Designing a minibinder against an anti-sigma factor antagonist

The chemical problem at this site is that greasy and charged groups sit side by side. On this mostly helical surface of an anti-sigma factor antagonist from Verrucomicrobiota, methionine, leucine, valine and phenylalanine lie among arginine and lysine side chains. A binder has to cover the hydrocarbon while leaving the positive charges with either water or a partner.

The target sequence is: MQITKSEQGSWVVLTLVGKLDNTGAAELEAALLPLLTGGSVVLDFTEIEYVASSGFRALMVGLKQQTANQGRFVLAAMSEPVRRFFDIAGLGRVFKIVNTVQSVVDGGV

The starting design, a 94-residue minibinder, is: QKKLEKLLENLEEFSEEIKKKIKEVIKDEKEAEKLIDEFEEYIEEFKEFIKEEKDEEAIKLRFLDVMIDLLDLFDEYGDPFAELLFEFFRKFLQ

Predicted complex (target, then binder):
């Protein structure tokens, strides 16, 4: 999986390309670790094809840590199939999921 | 309260489902029993937490902790446990 970091306003944007399988989840956890400090983080799922259980685990760790640090942790731009897996698993009520990265930068969370 | 009783019932039902699955998947009786003991400890600690905690956000954070710990515990045993864990996650958040 490829991970690109950028900044838009006060938000750190992580653009994710590929699969959040075992390897991708480990790479995401490593990229997230220095960012889970109470700031504002948004993950861009535009190019994410698939999320395995280890991927959901990595996302839960990110949410837990940002919540503990009173930071923001937002998931953006999921394809309909990926969004449906989150909704079926009940995670749509746990994570803040938005349609576009720009909507968090413009309107906040 | 009635909401708390429902959560505890859901936890007990989930606990029984996971223990049954452990015995089905893991043929080594000692390995299965060790895993059951570790699982039960996480569940019992969570039950005690929700009996006293009234802040819904604190309960949500503790629940995420428990789910992370359980996903770690069952990681080497694969998808059958992950599926049950996510089914429980869905039920608990209702």
């Amino acid at each position: 999986m490829q991970i690109t970091k950028s900044e838009q306003g006060s938000w750190v944007v992580l653009t994710l390309v590929g699969k959040l399988d075992n390897t991708g989840a480990a790479e995401l956890e490593a990229a997230l670790l220095p960012l889970l400090t109470g700031g504002s983080v948004v993950l861009d799922f535009t190019e994410i094809e698939y999320v395995a259980s280890s991927g959901f685990r990595a996302l839960m760790v990110g949410l837990k840590q940002q919540t503990a640090n009173q930071g923001r942790f937002v998931l953006a731009a999921m394809s309909e199939p990926v969004r449906r897996f989150f909704d079926i698993a009940g995670l749509g009520r746990v994570f803040k999921i938005v349609n576009t990265v720009q909507s968090v930068v413009d309107g906040g969370v | 309260q009635k909401k708390l009783e429902k959560l505890l019932e859901n936890l007990e039902e989930f606990s029984e489902e996971i223990k049954k699955k452990i015995k089905e998947v893991i043929k080594d009786e000692k390995e299965a029993e060790k895993l059951i003991d570790e699982f039960e400890e996480y569940i019992e600690e969570f039950k005690e937490f929700i009996k006293e905690e009234k802040d819904e956000e604190a309960i949500k954070l503790r629940f995420l902790d428990v789910m992370i710990d359980l996903l770690d515990l069952f990681d080497e045993y694969g998808d059958p446990f992950a599926e049950l864990l996510f089914e429980f996650f869905r039920k608990f958040l209702q």

All structures and outcomes here come from computation rather than measurement, and real binding may differ.

The binder initially meets the target with its third and fourth helices. On the third, Leu61, Leu64, Ile68 and Leu71 supply nonpolar contacts, while Asp65 and Asp72 form salt bridges with the target's Lys64 and Arg57, respectively. On the fourth, Phe86, Phe89, Arg90 and Leu93 cover a patch that includes the target's Phe56, Gly90, Leu91 and Val94. Every swap below is in the binder, and each variant is built on, and compared with, the best design so far.

The first variant, p.Ile68Ala, is predicted to weaken binding. Ile68 lies against the target's Arg57, Met60, Val61 and Lys64, and with alanine there the model can no longer place the binder reliably. A methyl group presumably cannot fill the space between those side chains.

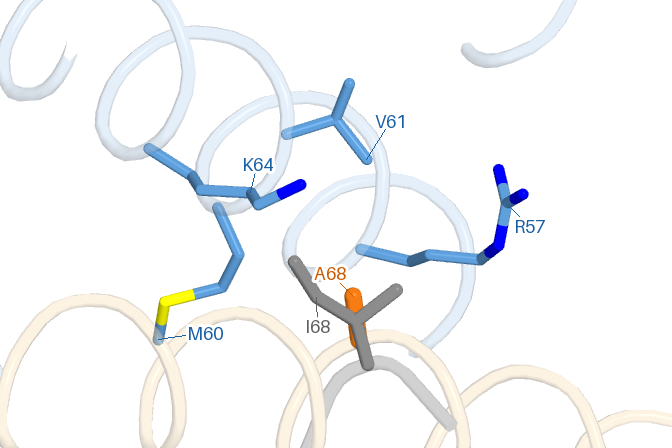
The p.Ile68Ala swap beside target Arg57, Met60, Val61 and Lys64, with the old side chain in gray, the new one in orange and target residues in blue. These views use one predicted model apiece and draw its polar contacts as dashes; the text follows the consensus of the predictions, so the two can differ.

Combining p.Glu17Asp with p.Ile68Thr is predicted to be deleterious, and the binder's position is again uncertain. Glu17, on the first helix, has no lasting contact with the target. Threonine keeps isoleucine's branching but is shorter and brings a hydroxyl into nonpolar surroundings. That makes it the likelier cause, although the swaps are not separated.

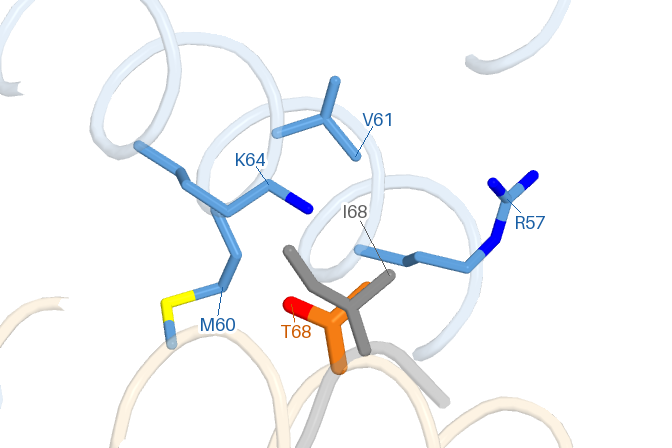
The p.Ile68Thr swap with target Arg57, Met60, Val61 and Lys64.

With p.Ala82Asn, p.Phe89Arg and p.Leu93Trp, the design is less likely to bind, by the model. Beforehand, Ala82 only grazes the target's Ser53, Phe89 rests on its Met60, Leu91 and Val94, and Leu93 also meets Val94. No dependable arrangement emerges afterwards. Burying arginine's charge in that greasy patch could be costly, but the other swaps may contribute.

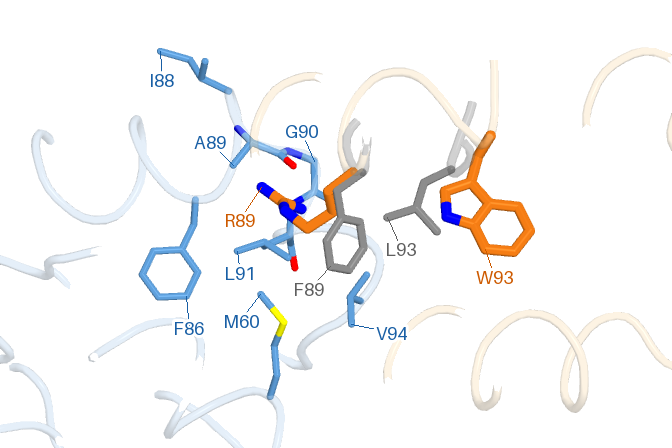
The p.Phe89Arg and p.Leu93Trp swaps, overlaid on the earlier design's pose, near target Met60, Leu91 and Val94.

Predicted affinity is lower for p.Leu61Tyr, p.Asp65Thr and p.Phe89Val together, and the model does not settle on a binding mode. Tyrosine adds bulk where Leu61 meets the target's Thr67, threonine lacks the charge to pair with target Lys64, and valine has far less reach than Phe89. Any of these could matter.

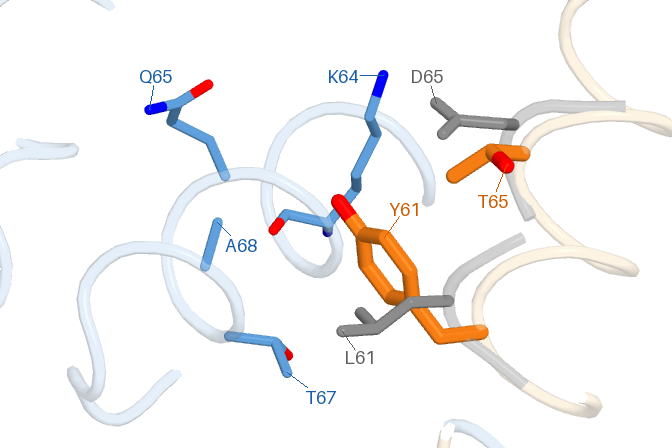
The p.Leu61Tyr and p.Asp65Thr swaps, overlaid on the earlier design's pose, near target Lys64, Thr67 and Ala68.

On its own, p.Ile68Asn is predicted to destabilize the complex, leaving no trustworthy placement. Asparagine is closer to isoleucine in size than alanine is, but its amide needs hydrogen bonds that the target's Met60 and Val61 side chains are poorly equipped to offer. The position seems to need nonpolar character as well as volume.

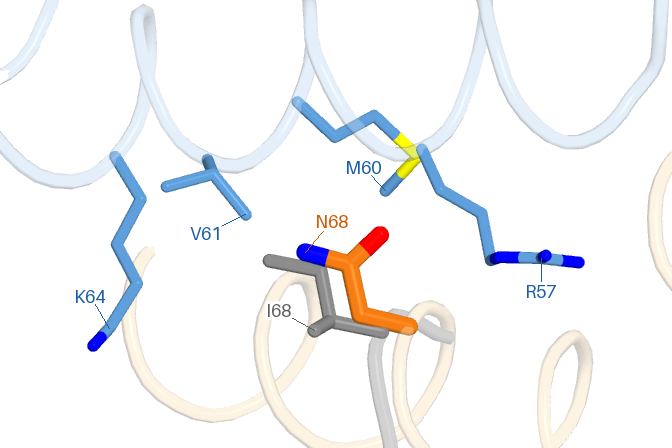
The p.Ile68Asn swap with target Arg57, Met60, Val61 and Lys64.

The variant carrying p.Leu61Phe, p.Ile68Trp and p.Gln94Glu is predicted to bind more weakly. Large rings replace the aliphatic side chains facing the target's Thr67 and its Met60 and Val61, while the terminal Gln94 had only brushed target Arg93. The resulting geometry is unreliable, so crowding by the rings is only a plausible guess.

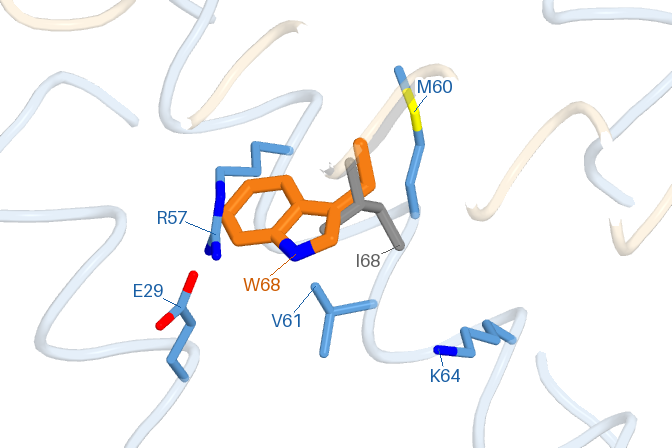
The p.Ile68Trp swap, overlaid on the earlier design's pose, among target Glu29, Arg57, Met60, Val61 and Lys64.

Together, p.Ile68Phe, p.Leu71Arg and p.Asp72His are predicted to weaken binding, with no convincing docked structure. All three original residues contact the target's Arg57. The swaps remove its acidic partner, put a positive charge beside it and reshape the neighboring nonpolar surface, so electrostatics and fit may both suffer.

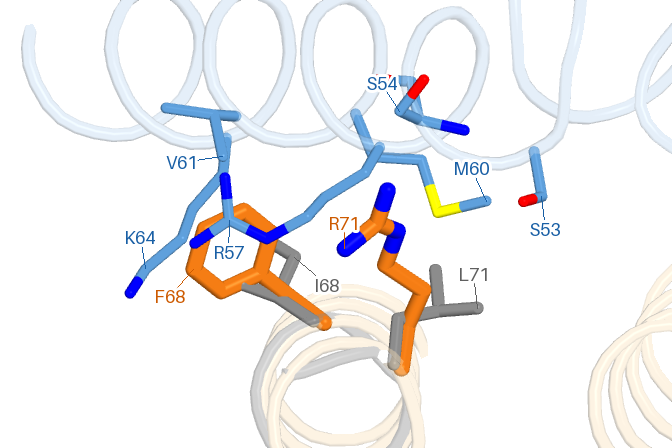
The p.Ile68Phe and p.Leu71Arg swaps, overlaid on the earlier design's pose, near target Ser53, Arg57, Met60 and Val61.

The combination of p.Leu61Arg, p.Asp65Glu and p.Phe89Leu is predicted to be deleterious. The old contacts, with the target's Thr67, Lys64 and the patch around Val94, give way to an uncertain placement. Glutamate keeps the negative charge and leucine stays hydrophobic, whereas arginine brings a positive charge near target Lys64. It is the most drastic change chemically, but it is not tested alone.

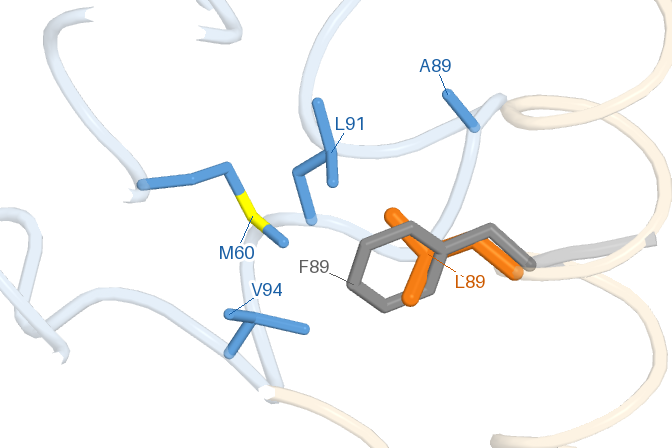
The p.Phe89Leu swap with target Met60, Ala89, Leu91 and Val94.

A variant with p.Asp65Trp, p.Phe86Met and p.Gln94Asp is less likely to bind, by the model, which cannot position it with confidence. Tryptophan cannot preserve the salt bridge to target Lys64, and flexible methionine replaces a ring that lay on the target's Ser53, Phe56 and Ala89. Either loss seems more consequential than altering Gln94, which is hardly in contact.

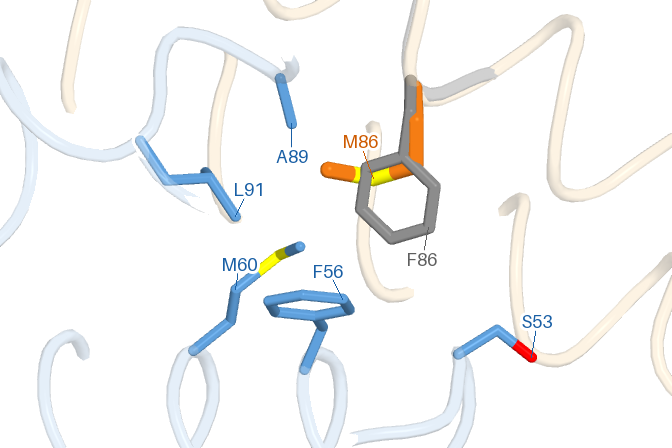
The p.Phe86Met swap, overlaid on the earlier design's pose, near target Ser53, Phe56, Ala89 and Leu91.

The set p.Glu87Gln, p.Phe89Leu and p.Leu93Phe is predicted to strengthen binding and becomes the best design so far. Leu89 keeps the target's Met60 and Val94 but gives up Leu91, Phe93 lies on Val94 as leucine did, and position 87 makes no stable contact either way. Elsewhere, the binder's Leu61 gains target Ala68 and its Phe86 leaves target Ser53.

Moving the ring one helical turn along may fit this patch better, though the contacts do not clearly explain the gain. Since p.Phe89Leu appears in both a losing and a winning combination, its companions evidently matter. All three swaps carry forward.

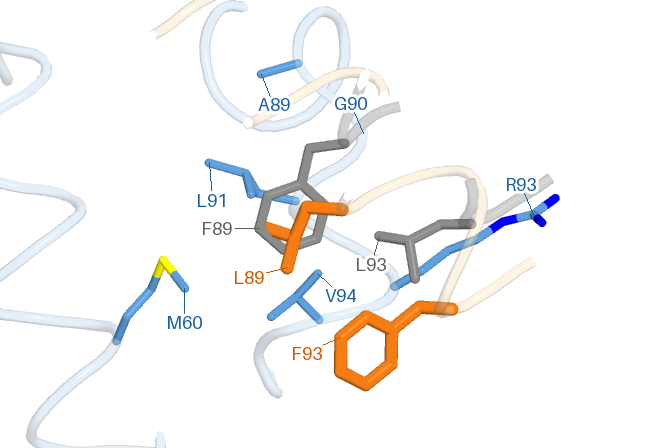
The p.Phe89Leu and p.Leu93Phe swaps near target Met60, Leu91, Arg93 and Val94.

Next, p.Arg90Ala is predicted to be beneficial, and it is kept. Alanine sits against the target's loop residue Gly90 just as arginine did, while the binder's Leu71 loses touch with target Arg57. With no contact gained, the reason has to be inferred. A small, helix-friendly residue may nestle against the glycine more easily, and it removes a positive charge near target Arg93.

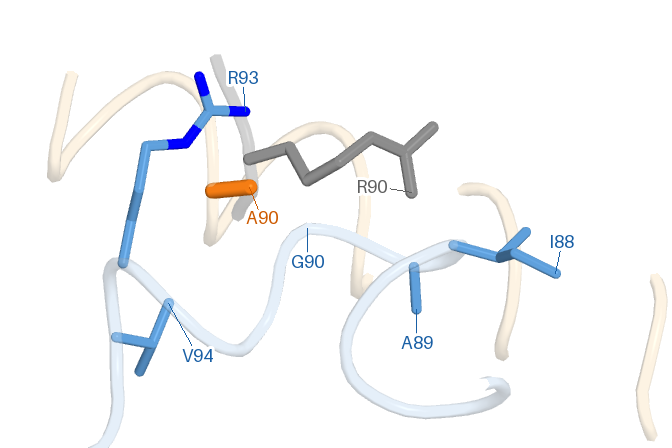
The p.Arg90Ala swap with target Ala89, Gly90 and Arg93.

Predicted affinity is much lower with p.Leu61Val and p.Leu89Asp. Val61 retains the contacts with target Thr67 and Ala68, but Asp89 only skims the target's Met60, Leu91 and Val94, where leucine had sat snugly on Met60 and Val94. The binder's Leu71 regains target Arg57, yet its Lys60, Asp72 and Phe86 lose packing against target Thr67, Arg57 and Leu91, respectively. A carboxylate facing a hydrophobic patch is the probable culprit, since it would shed water without finding a partner.

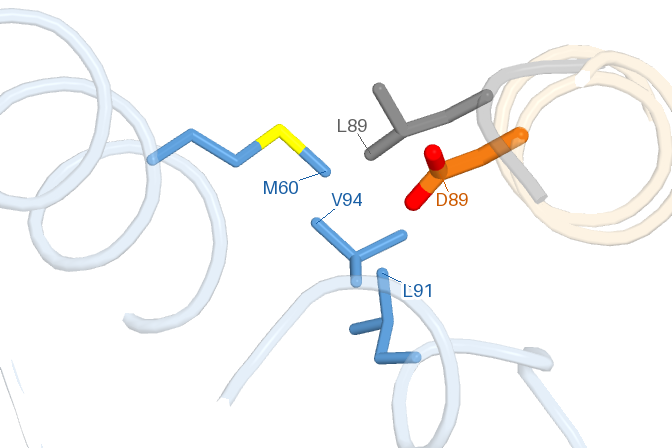
The p.Leu89Asp swap with target Met60, Leu91 and Val94.

Pairing p.Ile68Trp with p.Phe86Ile is predicted to destabilize the complex severely. Trp68 touches only the target's Val61, abandoning Arg57, Met60 and Lys64, so more bulk buys less contact. Ile86 keeps target Phe56 and Leu91 and trades Ala89 for Ser53. A new salt bridge from the binder's Asp75 to target Arg57 does not make up the difference. Poor shape matching at 68 would fit the other results there, although losing the Phe86 ring may also count.

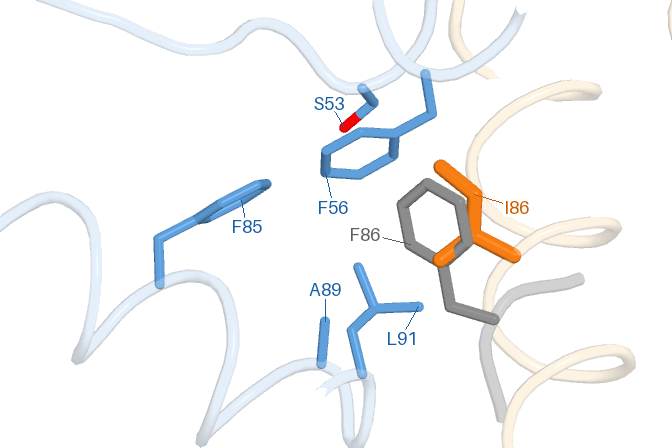
The p.Phe86Ile swap with target Ser53, Phe56, Ala89 and Leu91.

With p.Leu64Met and p.Ala82Met, the design is more likely to bind, by the model, and it takes over as the best design so far. Met64 keeps leucine's contacts with the target's Leu63 and Lys64 and also reaches Met60. Met82 rests on target Ser53, which alanine scarcely reached. The binder's Leu71 also returns to target Arg57, and its Asp75 forms a hydrogen bond with target Ser53. Long, flexible side chains plausibly fill gaps here, though the credit cannot be divided between them.

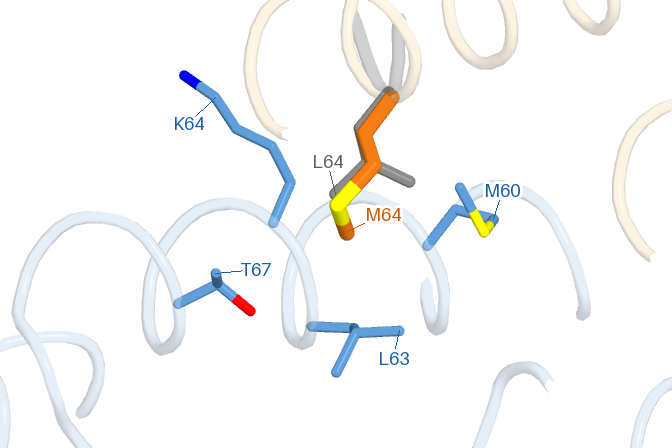
The p.Leu64Met swap with target Met60, Leu63, Lys64 and Thr67.

The swaps p.Leu71Phe and p.Ala90Leu are predicted to weaken binding greatly. Phe71 contacts the target's Phe56 in place of Arg57, and Leu90 adds target Arg93 to the Gly90 contact. Meanwhile the binder's Ile68, Phe86 and Leu89 lose target Lys64, Ala89 and Met60, respectively. Losses across both helices suggest that one or both larger side chains prop the binder away from the surface.

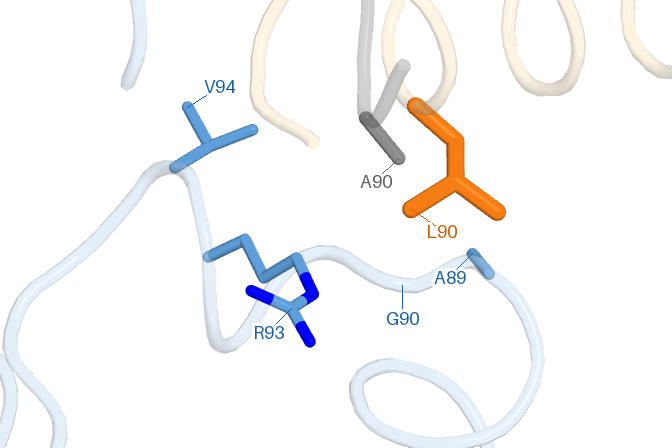
The p.Ala90Leu swap with target Ala89, Gly90, Arg93 and Val94.

The single swap p.Glu57Arg is predicted to be neutral and is not carried forward. The binder's Glu57 hardly reaches target Thr67, whereas arginine hydrogen bonds to the backbone of target Thr67 and Ala68 and leans on Ala68. These extra contacts bring no clear gain, perhaps because bonds at an exposed edge merely replace bonds to water.

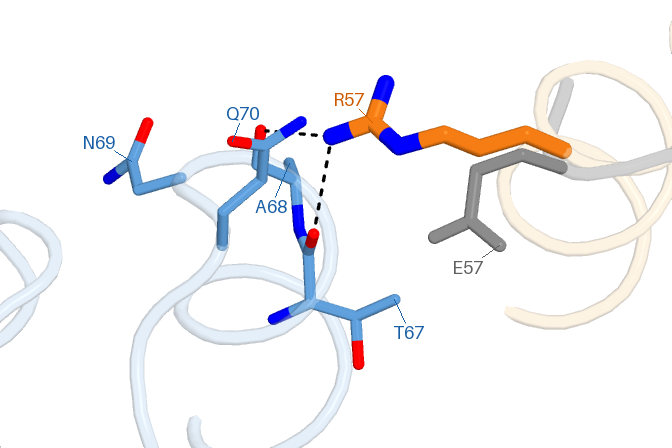
The p.Glu57Arg swap with target Thr67, Ala68, Asn69 and Gln70.

The best design overall carries p.Leu64Met, p.Ala82Met, p.Glu87Gln, p.Phe89Leu, p.Arg90Ala and p.Leu93Phe. Its predicted affinity is far higher than that of the starting design, and its interface is modelled with confidence.

Its sequence is: QKKLEKLLENLEEFSEEIKKKIKEVIKDEKEAEKLIDEFEEYIEEFKEFIKEEKDEEAIKLRFMDVMIDLLDLFDEYGDPFMELLFQFLAKFFQ

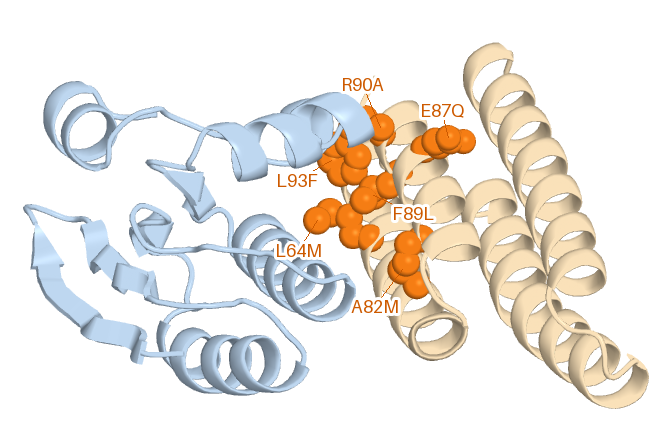
The final complex, with the target in pale blue, the binder in pale orange and the side chains that differ from the start as orange spheres.

The predictions favor a binder that surrounds the target's Met60 with well-fitting nonpolar side chains. The clearest preference is for isoleucine at binder position 68, since every variant with something smaller, more polar or aromatic there fares worse. Met64 and Leu89 complete that cluster, Phe86 covers the target's Phe56, Phe85 and Ala89, and Phe93 covers its Arg93 and Val94. Around them, the favored design has Leu61 against target Thr67 and Ala68, Leu71 against target Arg57, Met82 against target Ser53, and a small alanine at 90 opposite target Gly90.

For the polar groups, the favored design keeps Asp65 and Asp72 paired with the target's Lys64 and Arg57, and Asp75 hydrogen bonded to its Ser53. The predictions argue against a charge at binder position 89, added bulk at 68, 71 or 90, and removal of the salt-bridging acids, although these warnings rest largely on swaps made in combination.